Side-chain choices in a minibinder against phosphoribosylformylglycinamidine synthase I

The surface this binder covers on phosphoribosylformylglycinamidine synthase I, from unclassified Elusimicrobiota, combines a helix rich in charged and polar residues with loops and strands that display aromatic side chains. The 74-residue binder lays two helices across it.

Target sequence: MKPKAIILRGPGTNCDIETFSSFRHAGAAPELVHINKLVSGEKNLLDYSILALPGGFSYGDDISAGKIFAVKIRKLAGNIKKFIHEGRPVIGICNGFQVLVKTGFLPENKKHKQVSTLYTNECGHFLAKWVKLKVNKKSPCIFTKNLPDEIELPIAHGEGKFIVEDKKIMDEILNENLCSLTYVENPNGSMHDIAGITNKKGNCFGLMPHPERNLFIWQNPDRKTPIKEIQAAGYQIFKNSVDYAK

Starting binder sequence: SKREFMQYFLADVKVFLARLERMYAHVMAALKALEGDDERAALKRGFEDEKIDIEFRYDLYRRFHDFYMAQLAQ

Backbone model:
């Protein structure tokens, strides 16, 4: 039976259909669900095997779509904590990672408070490009298993500079291998080149790069690999979560 | 089958492109409406960033569309 993947939509969500396609191709049964349906109780988060917070929030007014989404995620925190505690995979991509940071799910901490920030890129500009990432093979992250030592993923963000001011929290991330992906050439000024982190169980993963945009080799414009290698690092990340949830 | 897989994914790509076209039209209209509005600078920057992201994604998915169209024609 295919694991059910809930892909949360909020105001301005715009990478949801790529995330849907990613889970479908990876062998899940994905469903696009507006977060209001979880808040209202029309849908129950605990009926699903995988939770995805997609990237890309539309900018419709002065209030950040990410702030509105975070407020609604806080209303669901009890169910999300239970979801994670039961070992069910959670992935937050780009703006979805920003939401997990803002709501205290990542980095994991005892108080479940925001302990890190994703700031404006060091260069001061929106970045849209492919980056090379180093995979931490010692990480407990279930999403980054079965990957080669180096992968490429596209980034598209203006606020990707990951900062943790509390030395104890940063030491835990590094010493317990909770950073599963680092930038080979740091594009945004993130501390310790961090591109993606996980909780201690390894089932809650947040990253700034977009795996849903790299499902197949040809999606990277600089690739010349034949079609027979059609599944790329982005596909493998989703496949890992689906296999884990089976 | 590999051919069946390519057909399914090509169908997805066409949907992605169509949505990006609609998003682009909305963003361009919003930027035009904000022309000269210094009081909403943060909102303008948000739409400018979205425009860059849409252009990046459109180029990617258009190349992918063309590649798979060529593969399926063989």
């Amino acid at each position: 039976m295919k694991p059910k993947a809930i892909i949360l939509r909020g105001p301005g969500t715009n990478c949801d259909i790529e995330t849907f396609s990613s889970f479908r191709h990876a062998g899940a049964a994905p469903e696009l669900v507006h977060i209001n349906k979880l808040v209202s109780g029309e849908k129950n988060l605990l009926d699903y095997s995988i939770l995805a917070l997609p990237g890309g929030f539309s900018y419709g007014d002065d209030i950040s779509a990410g702030k509105i989404f975070a407020v609604k995620i806080r209303k669901l925190a009890g169910n999300i904590k239970k979801f994670i505690h039961e070992g069910r995979p959670v992935i937050g991509i780009c703006n979805g990672f920003q939401v997990l940071v803002k709501t205290g799910f990542l980095p994991e901490n005892k108080k479940h408070k925001q302990v890190s920030t994703l700031y404006t890129n060091e260069c001061g500009h929106f970045l849209a490009k492919w980056v090379k990432l180093k995979v931490n093979k010692k990480s407990p992250c279930i999403f980054t298993k079965n990957l080669p030592d180096e992968i490429e993923l596209p980034i598209a963000h203006g606020e990707g500079k990951f900062i943790v001011e509390d030395k104890k929290i940063m030491d835990e991330i590094l010493n317990e291998n909770l950073c599963s992906l680092t930038y080979v050439e740091n594009p945004n000024g993130s501390m310790h080149d961090i591109a993606g982190i996980t909780n201690k169980k390894g089932n809650c993963f947040g990253l700034m790069p977009h795996p849903e945009r790299n499902l197949f080799i040809w999606q990277n414009p600089d690739r010349k690999t034949p079609i027979k290698e059609i599944q790329a690092a982005g596909y493998q990340i989703f496949k890992n979560s689906v296999d884990y949830a089976k | 089958s590999k051919r069946e897989f390519m057909q399914y994914f090509l169908a997805d790509v066409k949907v992605f492109l169509a949505r990006l076209e609609r998003m682009y039209a909305h963003v361009m209209a919003a930027l035009k409406a904000l022309e000269g509005d210094d009081e909403r600078a943060a909102l303008k920057r948000g739409f400018e960033d979205e425009k860059i992201d849409i252009e990046f994604r459109y180029d990617l998915y258009r190349r992918f569309h063309d590649f798979y169209m060529a593969q399926l024609a063989q």

All structures and effects described here come from computation, and none was measured experimentally. Each design is made from the running best, initially the starting binder, and compared with it.

1. Y68L, in binder helix 2, gives a better predicted binder. The tyrosine only grazes target Phe216 and Ile230, whereas the leucine rests against target Trp218. This nonpolar contact seems to outweigh the hydrogen bonds lost by binder Arg19 and Tyr61. The mutation is carried forward.

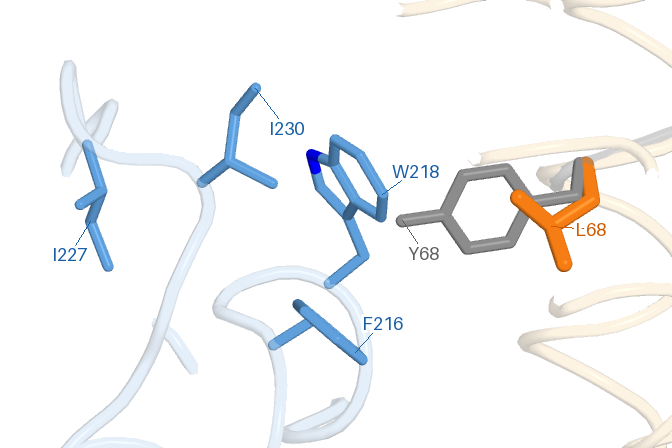
Y68L, with the old side chain in gray, the new one in orange, and target Phe216, Trp218, Ile227 and Ile230 in blue. Here and below, any dashes link polar atoms that lie close in one sampled model; the discussion ignores those that don't recur across predictions.

2. With L43N and R57Y, both in helix 2, predicted affinity is far lower. Binder Leu43 normally touches target Tyr59, while binder Arg57 hydrogen-bonds to target Asn14 and forms a salt bridge with target Glu18. The variant cannot be placed reliably on the target, so its contacts are unknown, and this design alone cannot assign the loss to either mutation. Neither is kept.

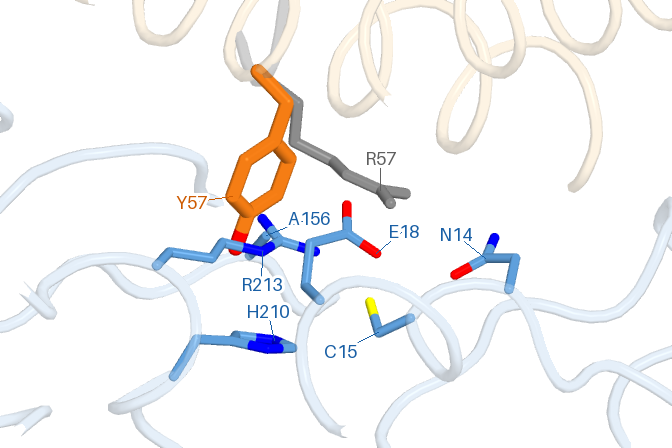
R57Y, overlaid on the earlier design's pose, among target Asn14, Glu18 and Arg213.

3. R19M, in helix 1, makes computed binding go down. Methionine preserves the contact with target Ile17, but gives up the arginine's contact with target Asn14 and its salt bridge to target Asp16. A neutral side chain probably serves this acidic spot less well, and the binder keeps Arg19.

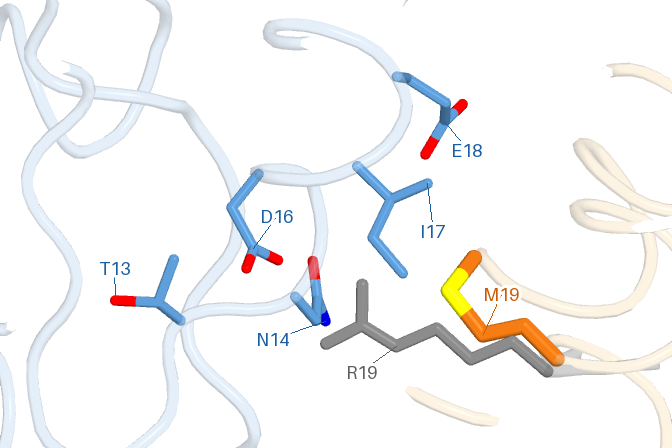
R19M beside target Asn14, Asp16 and Ile17.

4. F47Y, in helix 2, leaves predicted affinity about the same. The ring shifts from target Tyr59 to Gly60, and the tyrosine makes a hydrogen bond to that glycine's backbone. The new bond may merely repay the cost of taking a hydroxyl out of water. The running best is unchanged.

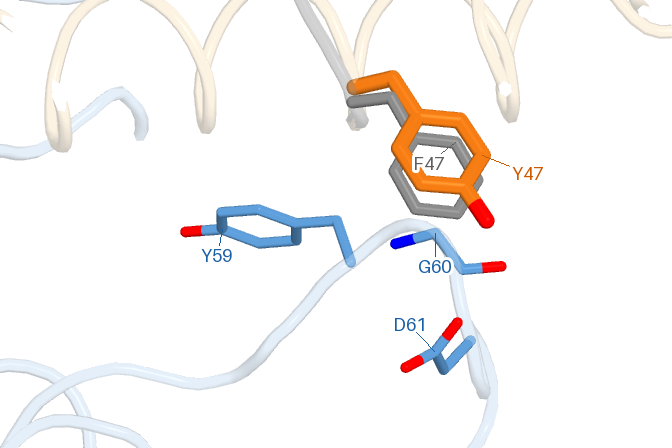
F47Y next to target Tyr59, Gly60 and Asp61.

5. F16M, in helix 1, yields a poorer predicted binder. Phenylalanine spans Ile17, Glu18 and Ser21 on the target helix, and of these methionine holds only Glu18. A broad, rigid ring appears to cover this surface better than a flexible chain, so binder Phe16 stays.

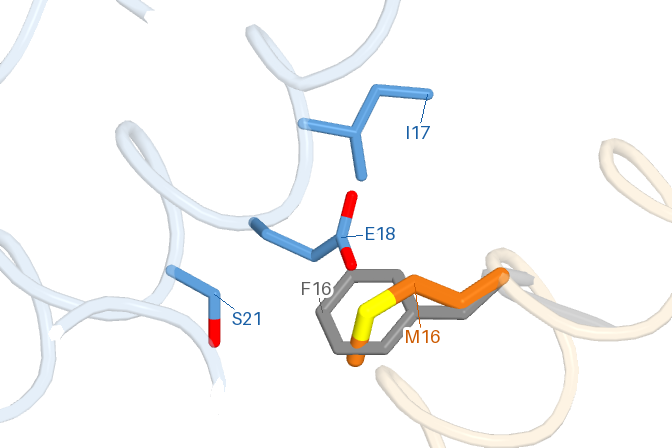
F16M facing target Ile17, Glu18 and Ser21.

6. With R57L alone, the design is far less likely to bind, by the model. No dependable bound arrangement emerges, and the mutation is dropped. Leucine cannot reproduce the arginine's hydrogen bonds to target Asn14 or its salt bridge to target Glu18, which apparently outweigh any repulsion from nearby target Arg213. Losing the binder's arginine could therefore also account for design 2.

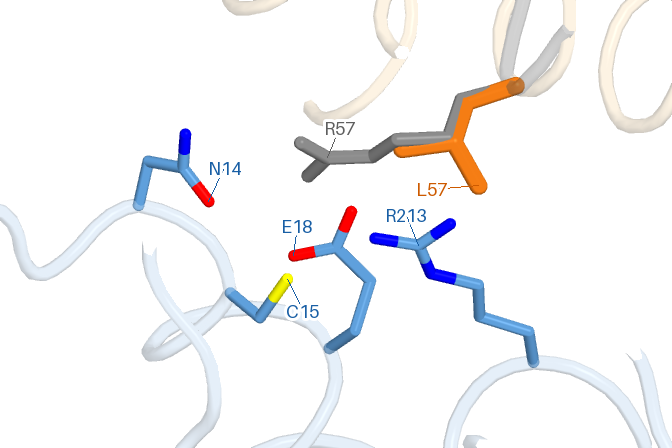
R57L, superimposed on the earlier design's pose, with target Asn14, Cys15, Glu18 and Arg213.

7. Computed binding holds roughly steady with F5T, near the start of helix 1. Phenylalanine lies against target Phe216 and Trp218, while the smaller threonine meets target Ile230 instead. The exchange looks even, which suggests that a ring is dispensable here. The mutation is not adopted.

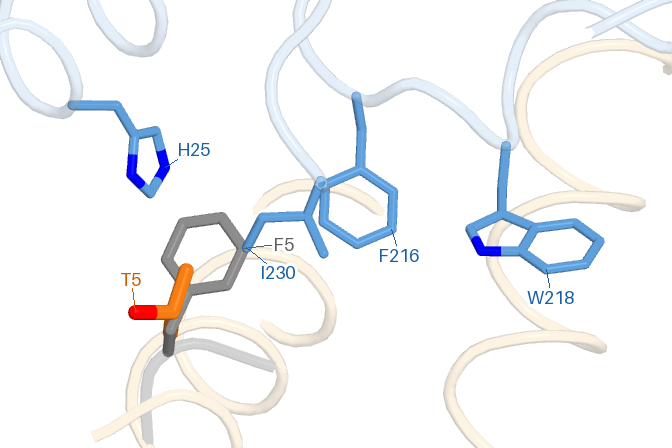
F5T with target His25, Phe216, Trp218 and Ile230.

8. K2T in helix 1 and G46Q in helix 2 together make little difference to predicted affinity. Binder position 2 trades a glancing contact with target Ile230 for one with Ile227. Binder Gln46, like the glycine it replaces, only skims the target loop around Gly60, and binder Phe47 loses touch with target Tyr59. Both mutated positions seem peripheral, and neither mutation is retained.

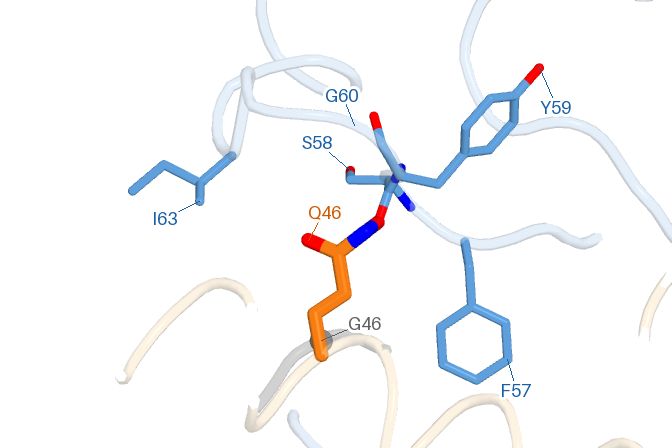
G46Q near target Phe57, Ser58, Tyr59, Gly60 and Ile63.

9. Predicted affinity is higher with Y8S, in helix 1. The tyrosine hydrogen-bonds to target Arg24 and leans on both Arg24 and His25. Serine hydrogen-bonds to both, and binder Asp12 gains close contact with target Ser21. Removing the bulky ring may let the binder settle more snugly against the target helix. This design becomes the running best.

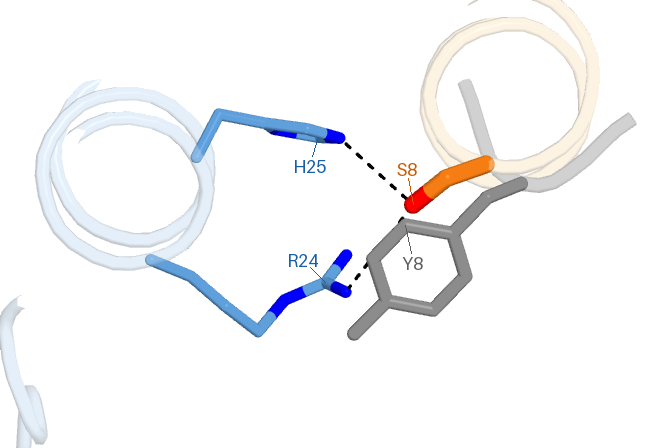
Y8S beside target Arg24 and His25.

10. E50W, in helix 2, gives neither a better nor a poorer predicted binder. Glutamate and tryptophan both lie against target Phe57 and Tyr59, so the large ring finds no new partner, which may be why it adds nothing. The binder keeps Glu50.

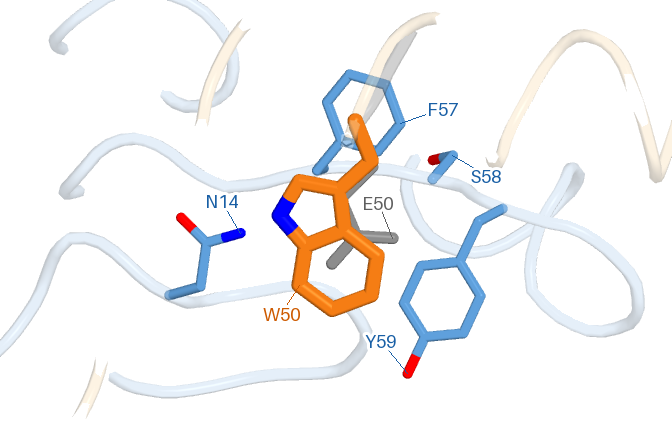
E50W with target Asn14, Phe57, Ser58 and Tyr59.

11. D12N, in helix 1, sends computed binding sharply down. Aspartate hydrogen-bonds to target Ser21 and forms a salt bridge with target Arg24. Asparagine hydrogen-bonds to both but loses the salt bridge and the close fit against Ser21, while binder Phe5 parts from target His25. Since aspartate and asparagine are nearly the same size, the missing charge is the likeliest cause. Binder Asp12 remains.

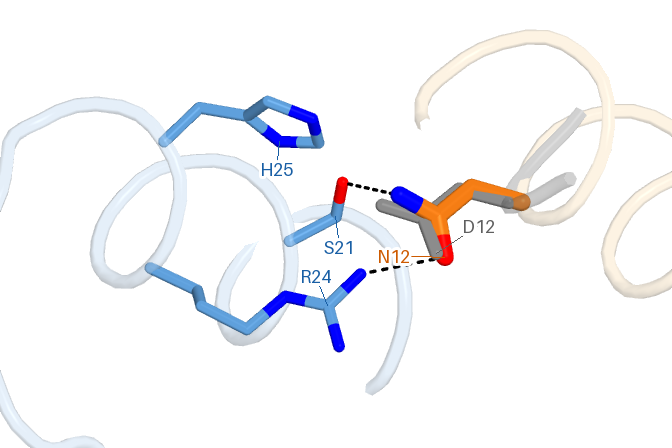
D12N facing target Ser21, Arg24 and His25.

12. F5I in helix 1 and F64D in helix 2 make the design more likely to bind, by the model. Binder position 5 keeps its contact with target Phe216 and exchanges His25 for Ile230. At binder position 64, a ring touching target Phe216, Trp218 and Gln219 gives way to an aspartate that sits against Gln219 and hydrogen-bonds to it. Binder Met6, Phe9 and Leu68 gain contact with target Trp218, perhaps because the departing rings leave room around it. Neither mutation can be credited alone, and both are carried forward.

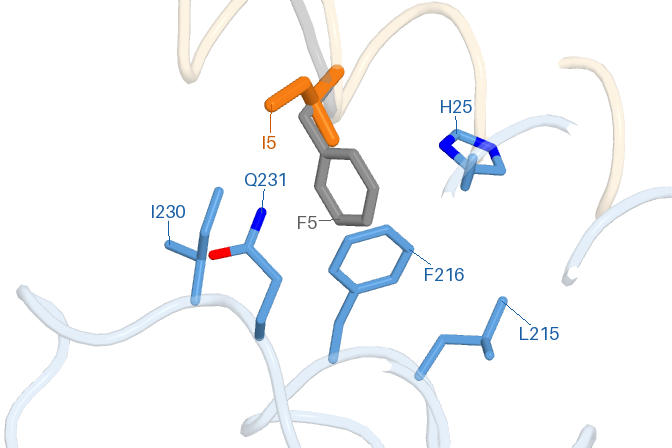
F5I among target His25, Leu215, Phe216 and Ile230.

13. Predicted affinity is essentially unchanged by S8D, in helix 1. The serine's hydrogen bond to target Arg24 becomes a salt bridge, and the aspartate also touches target His25, but binder Asp12 loses its close fit against target Ser21. Because Asp12 already pairs with that arginine, another acid may have little to add. The binder retains Ser8.

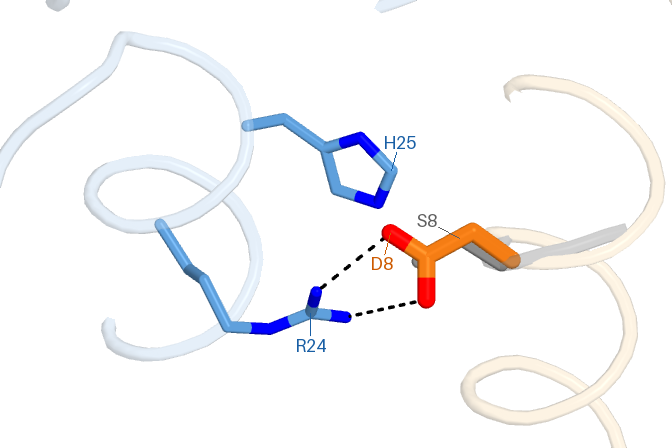
S8D next to target Arg24 and His25.

14. D12L produces a poorer predicted binder. Leucine still touches target Ser21, but lacks the aspartate's hydrogen bonds to target Ser21 and His25 and its salt bridge to Arg24. As with D12N, the loss points to a need for negative charge. New contacts from binder Leu60 and Tyr61 may soften the drop, though the two mutations are made in different backgrounds and are hard to compare. The running best stands.

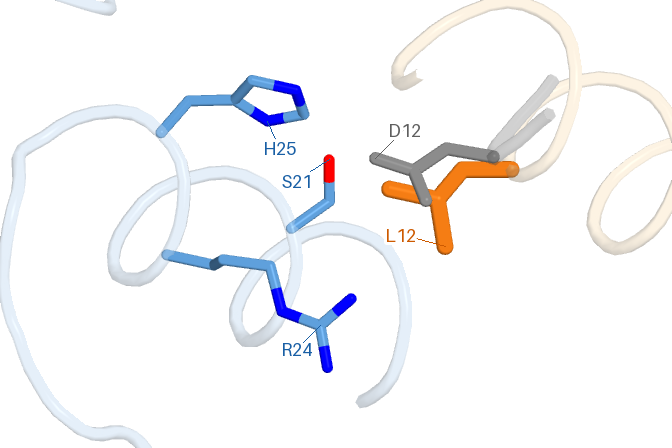
D12L with target Ser21, Arg24 and His25.

15. With F47N and E50Y, both in helix 2, computed binding stays about level. Binder Phe47 touches target Tyr59, whereas the asparagine finds no lasting partner. Binder Tyr50 remains against target Phe57 but lacks the glutamate's hydrogen bonds to target Asn14 and Tyr59. Binder Asp49 gains contact with target Phe57, yet the contacts do not fully explain why the losses cost so little. Neither mutation is kept.

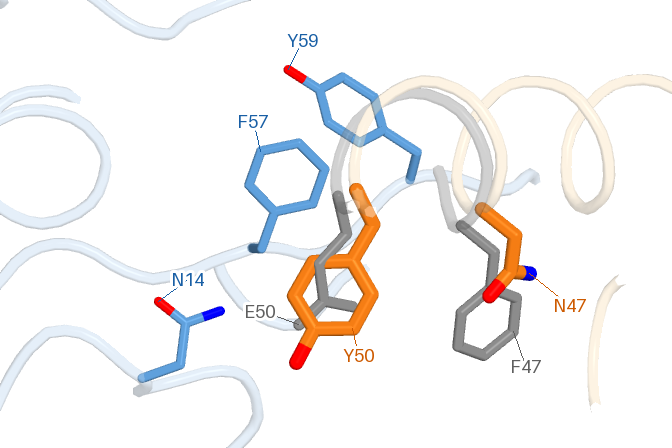
E50Y and F47N near target Asn14, Phe57 and Tyr59.

The best overall is design 12, which carries F5I, Y8S, F64D and Y68L and is a far better predicted binder than the starting sequence.

Final binder sequence: SKREIMQSFLADVKVFLARLERMYAHVMAALKALEGDDERAALKRGFEDEKIDIEFRYDLYRRDHDFLMAQLAQ

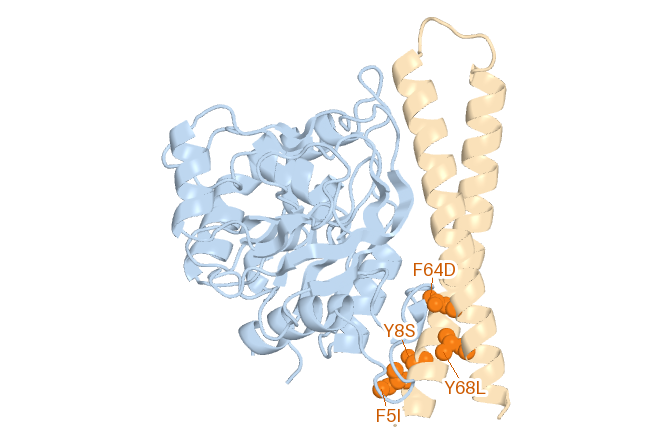
The whole final complex, with the target in pale blue, the binder in pale orange, and side chains that differ from the start as orange spheres.

Against this target, the predictions favor a binder that complements the charges along the target helix: binder Arg57 for target Glu18, binder Asp12 for target Arg24, and binder Arg19 for target Asp16, with the ring of binder Phe16 covering the same helix. Beside target Arg24 and His25, they favor a small polar residue at binder position 8. Around target Phe216 and Trp218, they favor leucine at binder position 68, and isoleucine at 5 together with aspartate at 64. Binder positions 2, 46, 47 and 50 tolerate the substitutions tried, with no predicted gain. The choices to avoid are neutral residues at binder positions 12, 19 and 57, a flexible chain in place of the ring at 16, and bulky tyrosines at 8 and 68.